# Mutating a minibinder against a Pseudomonas DUF4178 domain-containing protein

Target sequence: MSSRHSPSPTRAVLDLQNARSLLGKRLSVLLHDQYYFNDEKNLGDIGSLEWRFGEGEVLSMYLLSDGERVGADLLPSDTPASFEIEPNVTCSWKRENLLAGLSATHLENTKICAVEGVLDSFNGQEPWLAGFRVTFETGDLLIYLNQGDDAVVLINALPPVSIGLETRFVTSI

Starting binder, 79 residues: MRYKRADVPFRVRVYLEEIENLEVFLRVDGSGEIDVEVIFEYEGRERVVDLTVVVEDLRRNPGSIARQILEEIRREIGR

Backbone model:
Amino acid sequence: MSSRHSPSPTRAVLDLQNARSLLGKRLSVLLHDQYYFNDEKNLGDIGSLEWRFGEGEVLSMYLLSDGERVGADLLPSDTPASFEIEPNVTCSWKRENLLAGLSATHLENTKICAVEGVLDSFNGQEPWLAGFRVTFETGDLLIYLNQGDDAVVLINALPPVSIGLETRFVTSI
Amino acid sequence: MRYKRADVPFRVRVYLEEIENLEVFLRVDGSGEIDVEVIFEYEGRERVVDLTVVVEDLRRNPGSIARQILEEIRREIGR
Repeated sequence: MSSRHSPSPTRAVLDLQNARSLLGKRLSVLLHDQYYFNDEKNLGDIGSLEWRFGEGEVLSMYLLSDGERVGADLLPSDTPASFEIEPNVTCSWKRENLLAGLSATHLENTKICAVEGVLDSFNGQEPWLAGFRVTFETGDLLIYLNQGDDAVVLINALPPVSIGLETRFVTSI
Repeated sequence: MRYKRADVPFRVRVYLEEIENLEVFLRVDGSGEIDVEVIFEYEGRERVVDLTVVVEDLRRNPGSIARQILEEIRREIGR
């Protein structure tokens, strides 16, 4: 039931609008906050992203805490501080070059030509913004996804498929 | 045994409007479980929720703990 006034944009609309600020920019470096548990790298979760361009321009991408959605904003973020939960149980984050870790540094200093939302829907239900797809001038694709609280990045690959799941790539919600 | 409070070192992204001043505290006692106390403001009132998570969830990733926290907040405020 809609109100008599237009509602504010949904969070996903704003997140996609923020992410699309990447369009036309040349990537300087793509950083991520890599999680370590007792100094062991978690290969299944690459954390939040910080896209850097020119002098001082940034875009942050991150998971929302619902296990399903992603978000983006134009603010830099700090790497979480390391802590010890109990003796010999240490959680830490290190800000690392994502593309170097993925053997994809050829994407550095390249122009971004498209930015799309990854919009998932299950069995015809209300869709959600599960990720972002970024296309570089090289023709390469990078997808950032929320996969059940794991942040994953796919290079030149499609999101996983499953029965009942429909994925669309959109430029607006 | 009373245990040290620790600042939450991982980011919790809460997307419910009207949630303010969210703080998360971890209490540990060496049992493999972590008591989590979440303090926030909703509709002008301070609210406190508690949950228990396992240390193994931190091994997998802290995002699963953030989701459990969000679920408890939603339960507390009825959303």

The site on the target has two kinds of surface. Strand residues Y35, F37, F83, I85, C91 and W93 offer an aromatic and aliphatic face, while D45, D66, D149 and D150 form an acidic region near L63, L64 and S65. The binder meets these surfaces with its helices, strands and loops.

All complexes described here are computed models, so every binding outcome is a prediction and nothing is measured. Each mutant is made from and compared with the template, meaning the best design so far.

## The binder's helices

The mutation under evaluation is A66R, and the result is predicted to bind more loosely than the template. Binder A66, in helix 2, only grazes target S65. The much longer arginine merely brushes target L63 and S65, finds no salt bridge, and the binder shifts on the target. The likely reading is that a large side chain is hard to accommodate here. A66 stays.

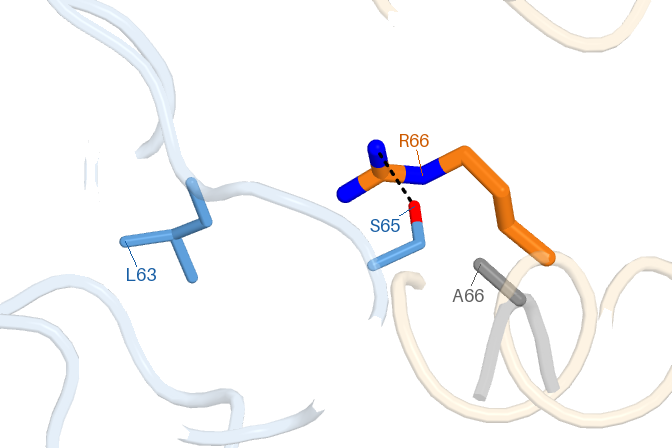
Binder mutation A66R beside target L63 and S65, with the old side chain in gray, the new one in orange and target residues in blue. Dashes in these pictures mark polar contacts in a single prediction; only those that persist from model to model count as bonds in the text.

Flagging R59I with S64R: predicted to be far looser than the template. In the template, binder R59 of helix 1 lies against target F37, and binder S64 of helix 2 just reaches target D149. The mutant cannot be placed reliably on the target, so there are no new contacts to interpret and no way to blame either mutation alone. Both are dropped.

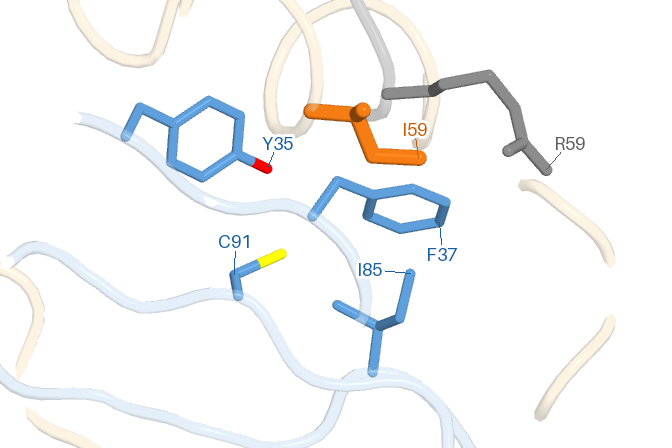
Binder mutation R59I with target Y35, F37, I85 and C91.

## The binder's N-terminal loop

Annotation for V14A: predicted to enhance affinity. Binder V14 has no consistent partner on the target, whereas alanine comes lightly against target R11. So faint a contact explains little, though removing a β-branched side chain may let the loop settle more comfortably. A14 joins the template.

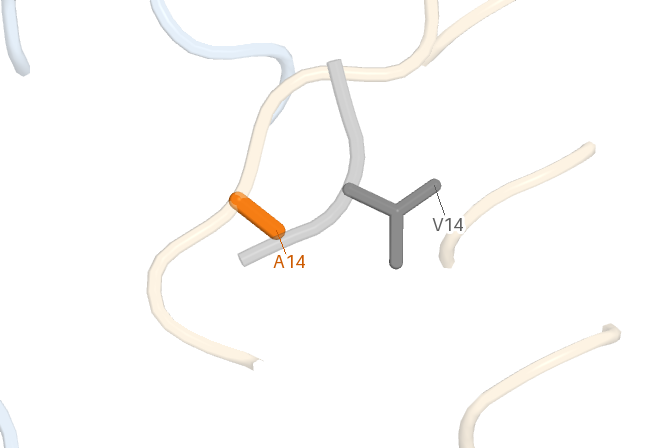
Binder mutation V14A, with no target residue near enough to draw.

The L16E mutant's engagement with the target is expected to strengthen. Neither leucine nor glutamate holds a lasting target contact in this comparison, and binder R67 loses its contact with target S65, so the contacts do not account for the gain. One possibility is that glutamate suits an exposed loop position better than a hydrophobic residue does. E16 is carried forward.

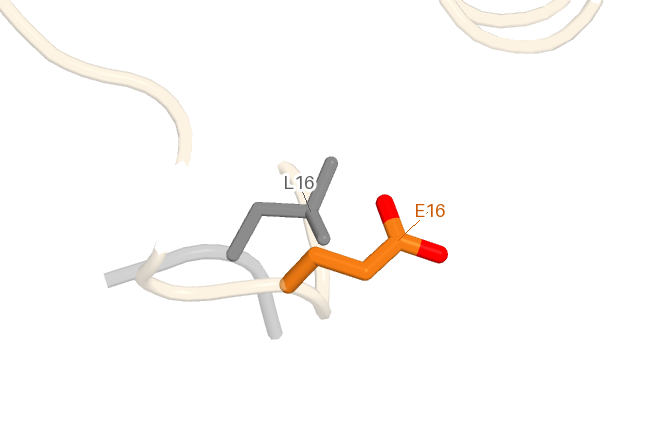
Binder mutation L16E, with no target residue within drawing distance.

Next under evaluation is F10Y, which is modelled as a looser binder than the template. Binder F10 rests against target F83, ring to ring. Tyrosine gives up that contact and hydrogen-bonds to target D45 instead. The added hydroxyl seems to favor a polar partner, and a bond that competes with water may not repay the lost hydrophobic burial. F10 is retained.

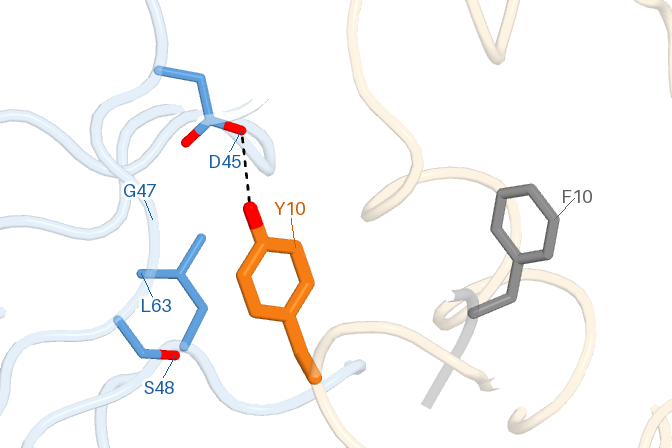
Binder mutation F10Y, with the old binder overlaid on the new pose, near target D45, G47, S48 and L63.

## The target's aspartates and its F83–E86 strand

Flagging R67I: computed to be much looser than the template. Binder R67 extends from helix 2 along target D66 and D149 and forms a salt bridge with D149. Isoleucine still touches target D149 and also meets S65, but the salt bridge and the D66 contact are gone. A short nonpolar side chain cannot complement these carboxylates, which plausibly explains the large drop. R67 stays.

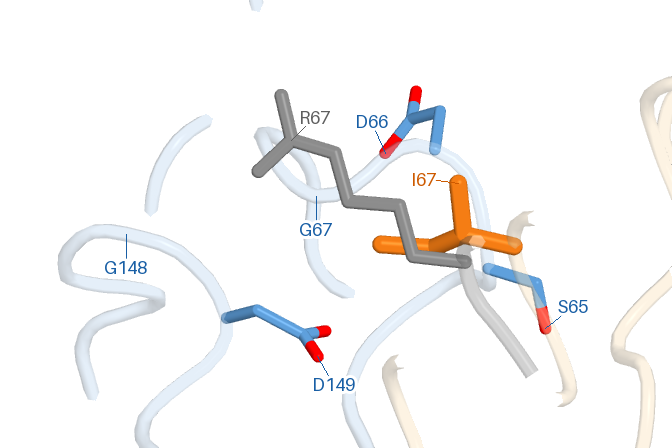
Binder mutation R67I among target S65, D66, G67, G148 and D149.

Annotation for L26F: predicted to be roughly affinity-neutral. Leucine and phenylalanine at this position in binder strand 1 both lean on target F83, and elsewhere binder R67 regains contact with target S65. Leucine apparently supplies enough hydrophobic surface already, leaving little for a ring to add. The template keeps L26.

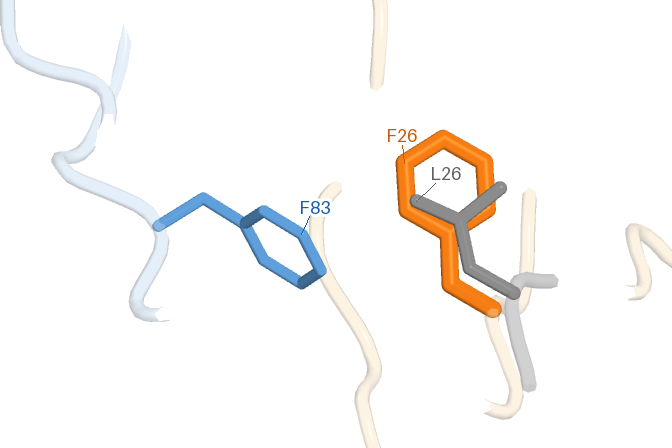
Binder mutation L26F next to target F83.

The N61K mutant's hold on the target is predicted to weaken. Binder N61, in the loop between the helices, sits against target D45 and hydrogen-bonds to D150 and the backbone of D149. Lysine replaces these contacts with a salt bridge to target D150 and a hydrogen bond to the G148 backbone, while binder P9 picks up target P80. The inference is that the fit of the compact amide matters more here than positive charge. N61 remains.

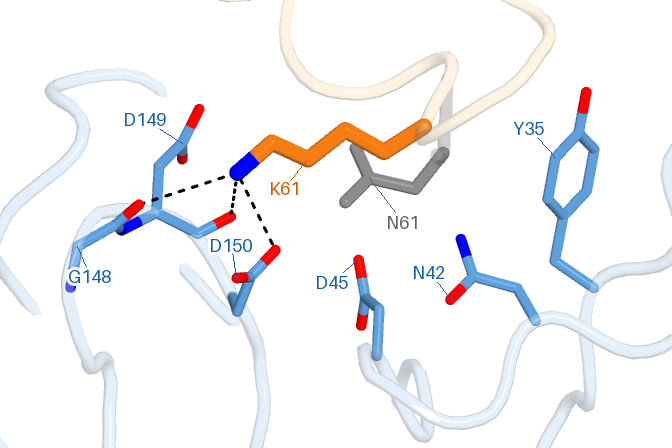
Binder mutation N61K surrounded by target Y35, N42, D45, G148, D149 and D150.

With V28S under evaluation, the resulting binder is predicted to be about as tight as the template. Binder V28, a loop residue, contacts target I85 and E86. Serine lets go of I85 but stays against E86 and hydrogen-bonds to it, and binder L26 now reaches target I85. These gains may offset the lost hydrophobic contact. The mutation is not adopted.

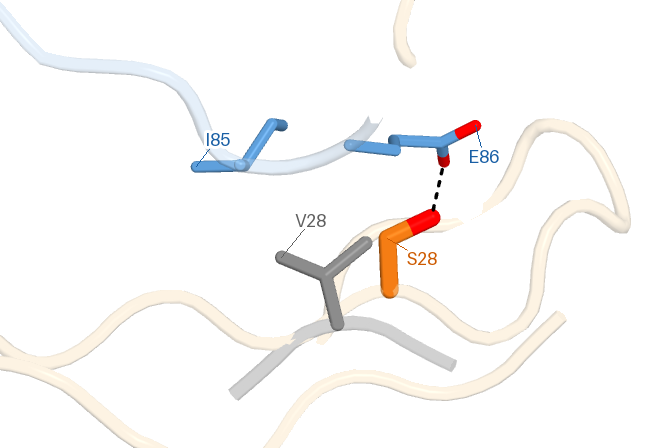
Binder mutation V28S alongside target I85 and E86.

Flagging K4R with E33L: expected to be tighter than the template. Binder K4, in the N-terminal loop, lies on target F83 and hydrogen-bonds to the backbone of E84. Arginine preserves both interactions and also bonds to the backbone of target I85, as its broad guanidinium group can span neighbouring carbonyls. Binder position 33, in strand 2, has no persistent target contact as either residue. Elsewhere, binder V55 gains contact with target V89, and binder N61 with target Y35. Arginine offers the more visible explanation, but an indirect effect of leucine cannot be excluded. Both mutations enter the template.

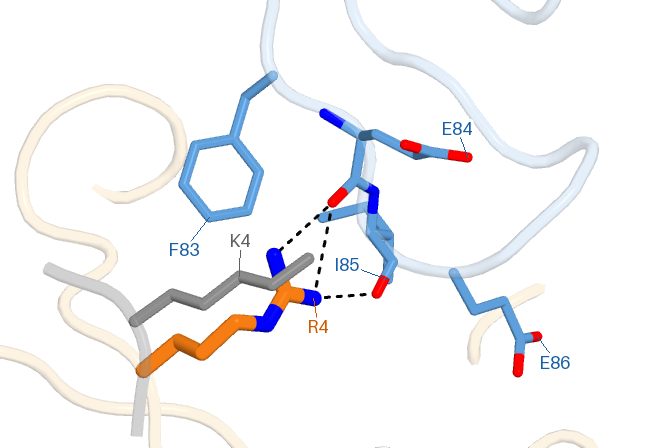
Binder mutation K4R along target F83, E84, I85 and E86.

Annotation for V28P with G63H: predicted to reduce affinity. Proline keeps valine's contact with target I85. Binder G63, early in helix 2, only skims target D149, whereas histidine presses on both L63 and D149. Binder E16 gains contact with target R11, but binder R4 loses target F83 and its bond to the I85 backbone, and the backbone of binder G30 no longer bonds to target E86. Either a stiffened loop or added bulk in the helix could be disturbing the fit along the target strand. Neither mutation is kept.

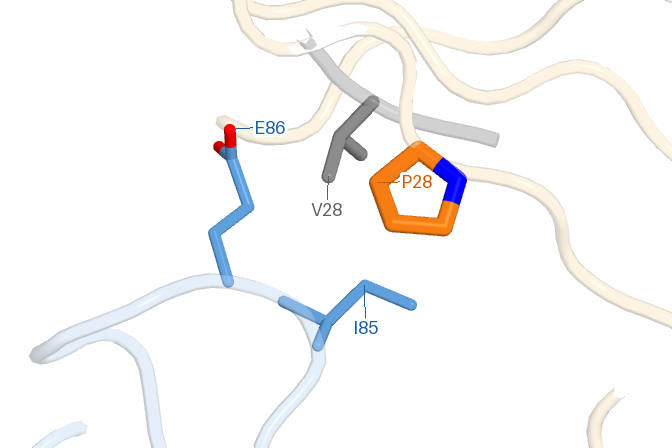
Binder mutation V28P facing target I85 and E86.

## Helix 2 and the binder's loops

The G63Q mutant's engagement with the target is predicted to fade. Glutamine makes fuller contact with target D149 than glycine does. However, the hydrogen bonds from binder R4 to target I85 and from binder G30 to target E86 disappear again, and binder V55 parts from target V89. Here a change at position 63 is enough to cause these losses, which suggests that bulk at this spot levers the binder away from the strands. G63 stays.

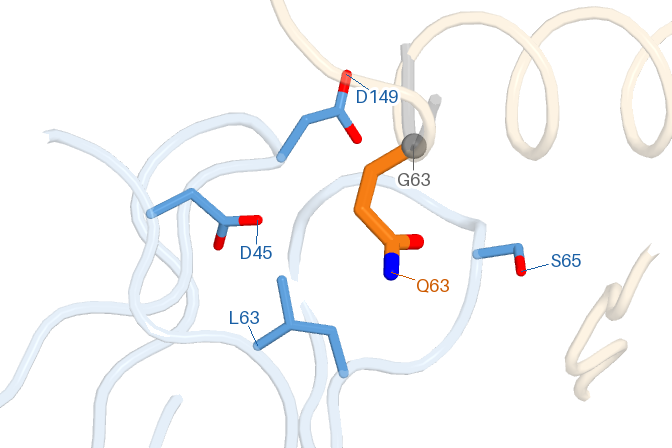
Binder mutation G63Q near target D45, L63, S65 and D149.

The pair being evaluated is Y15E with R67Y, and the result is modelled as a far looser binder than the template. Binder Y15 rests on target R11 and L64, which glutamate scarcely reaches. Tyrosine at binder position 67 contacts target S65 and abandons D66 and D149, salt bridge included. The binder also moves, and its R4 loses hold of target F83 and the backbone of E84 and I85. The large drop agrees with R67I in pointing to the salt bridge, although losing the Y15 ring may contribute too. Both mutations are discarded.

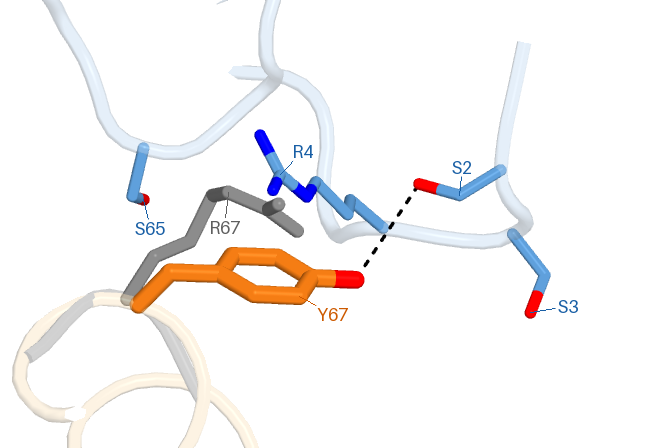
Binder mutation R67Y, with the old binder overlaid on the new pose, near target S2, S3, R4 and S65.

Flagging R4K with A14V, which restore two starting residues: predicted to be looser than the template. Lysine retains target F83 and the bond to the E84 backbone but misses I85. Valine makes a backbone hydrogen bond to target R11, and binder P9 gains target W93. Against this, binder V55 leaves target V89, and a salt bridge between binder E16 and target R69, present in the current template, is lost. The result fits the earlier gains without showing which reversal costs more. R4 and A14 remain.

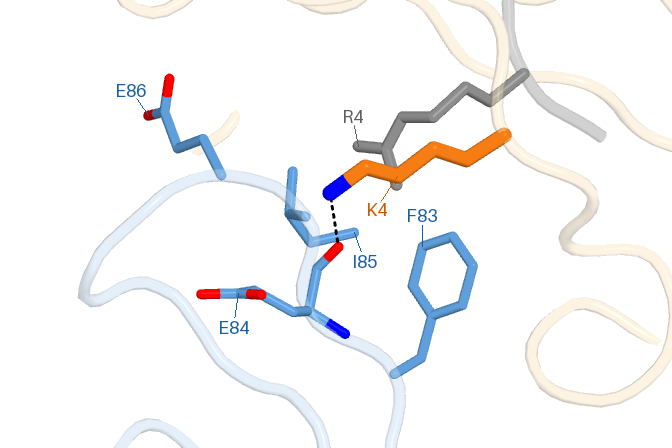
Binder mutation R4K beside target F83, E84, I85 and E86.

Annotation for N61T: computed to lower affinity. Binder N61 touches target Y35 and D45 and hydrogen-bonds to D150 and the D149 backbone, while threonine manages only a hydrogen bond to D45. Binder R11 gains a bond to the backbone of target D78, but binder R4 comes away from target F83, E84 and I85. Since lysine and threonine both fall short, asparagine's particular reach and bonding geometry seem to be what suits this spot. The template is unchanged.

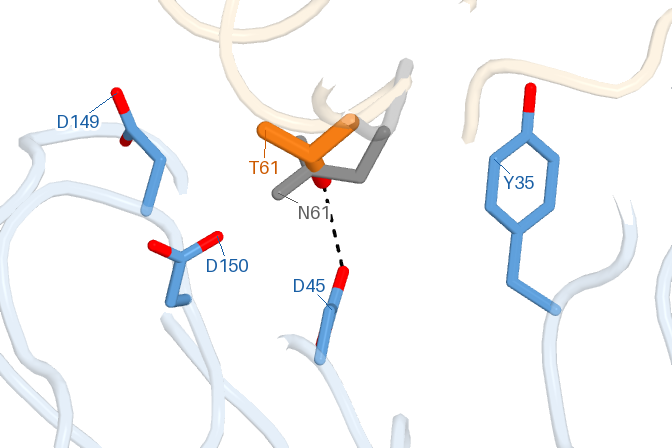
Binder mutation N61T with target Y35, D45, D149 and D150.

## The whole interface

The best design carries K4R, V14A, L16E and E33L. It is predicted to bind far better than the starting binder, and its interface is modelled with confidence.

Final binder sequence: MRYRRADVPFRVRAYEEEIENLEVFLRVDGSGLIDVEVIFEYEGRERVVDLTVVVEDLRRNPGSIARQILEEIRREIGR

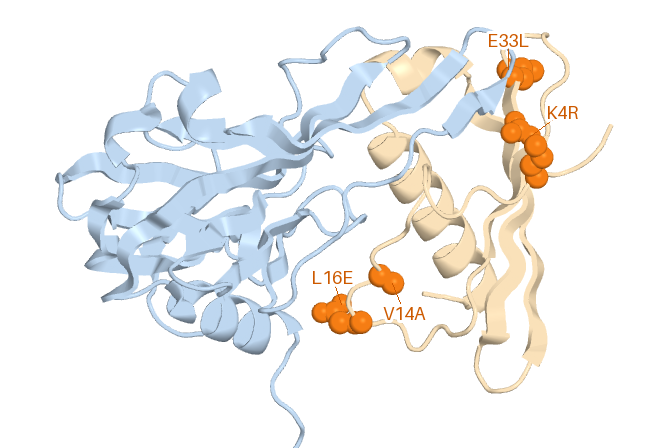
The whole final complex, with the target in pale blue, the binder in pale orange and side chains that differ from the start as orange spheres.

At the target's acidic region, the predictions favor arginine at binder position 67, paired with target D149, and asparagine at binder position 61, bonded to target D150 and the D149 backbone. Nearby binder positions 63 and 66 do best as glycine and alanine among the residues tried.

Along the target strands, the favored design has arginine at binder position 4, covering target F83 and bonding to the adjacent backbone, though its benefit is not separated from that of binder L33. Binder position 10 prefers phenylalanine to tyrosine, while 26 accepts leucine or phenylalanine and 28 accepts valine or serine. Binder L58 and P62 cover more of the hydrophobic face but are untested. In the N-terminal loop, the models favor a small residue at 14 and glutamate at 16, with Y15 left against target R11 and L64.

The predictions argue against removing the charge at binder position 67, enlarging 63 or 66, and combining R59I with S64R. They also discourage adding positive charge simply because the target is acidic, since a new local contact can come at the expense of the fit elsewhere.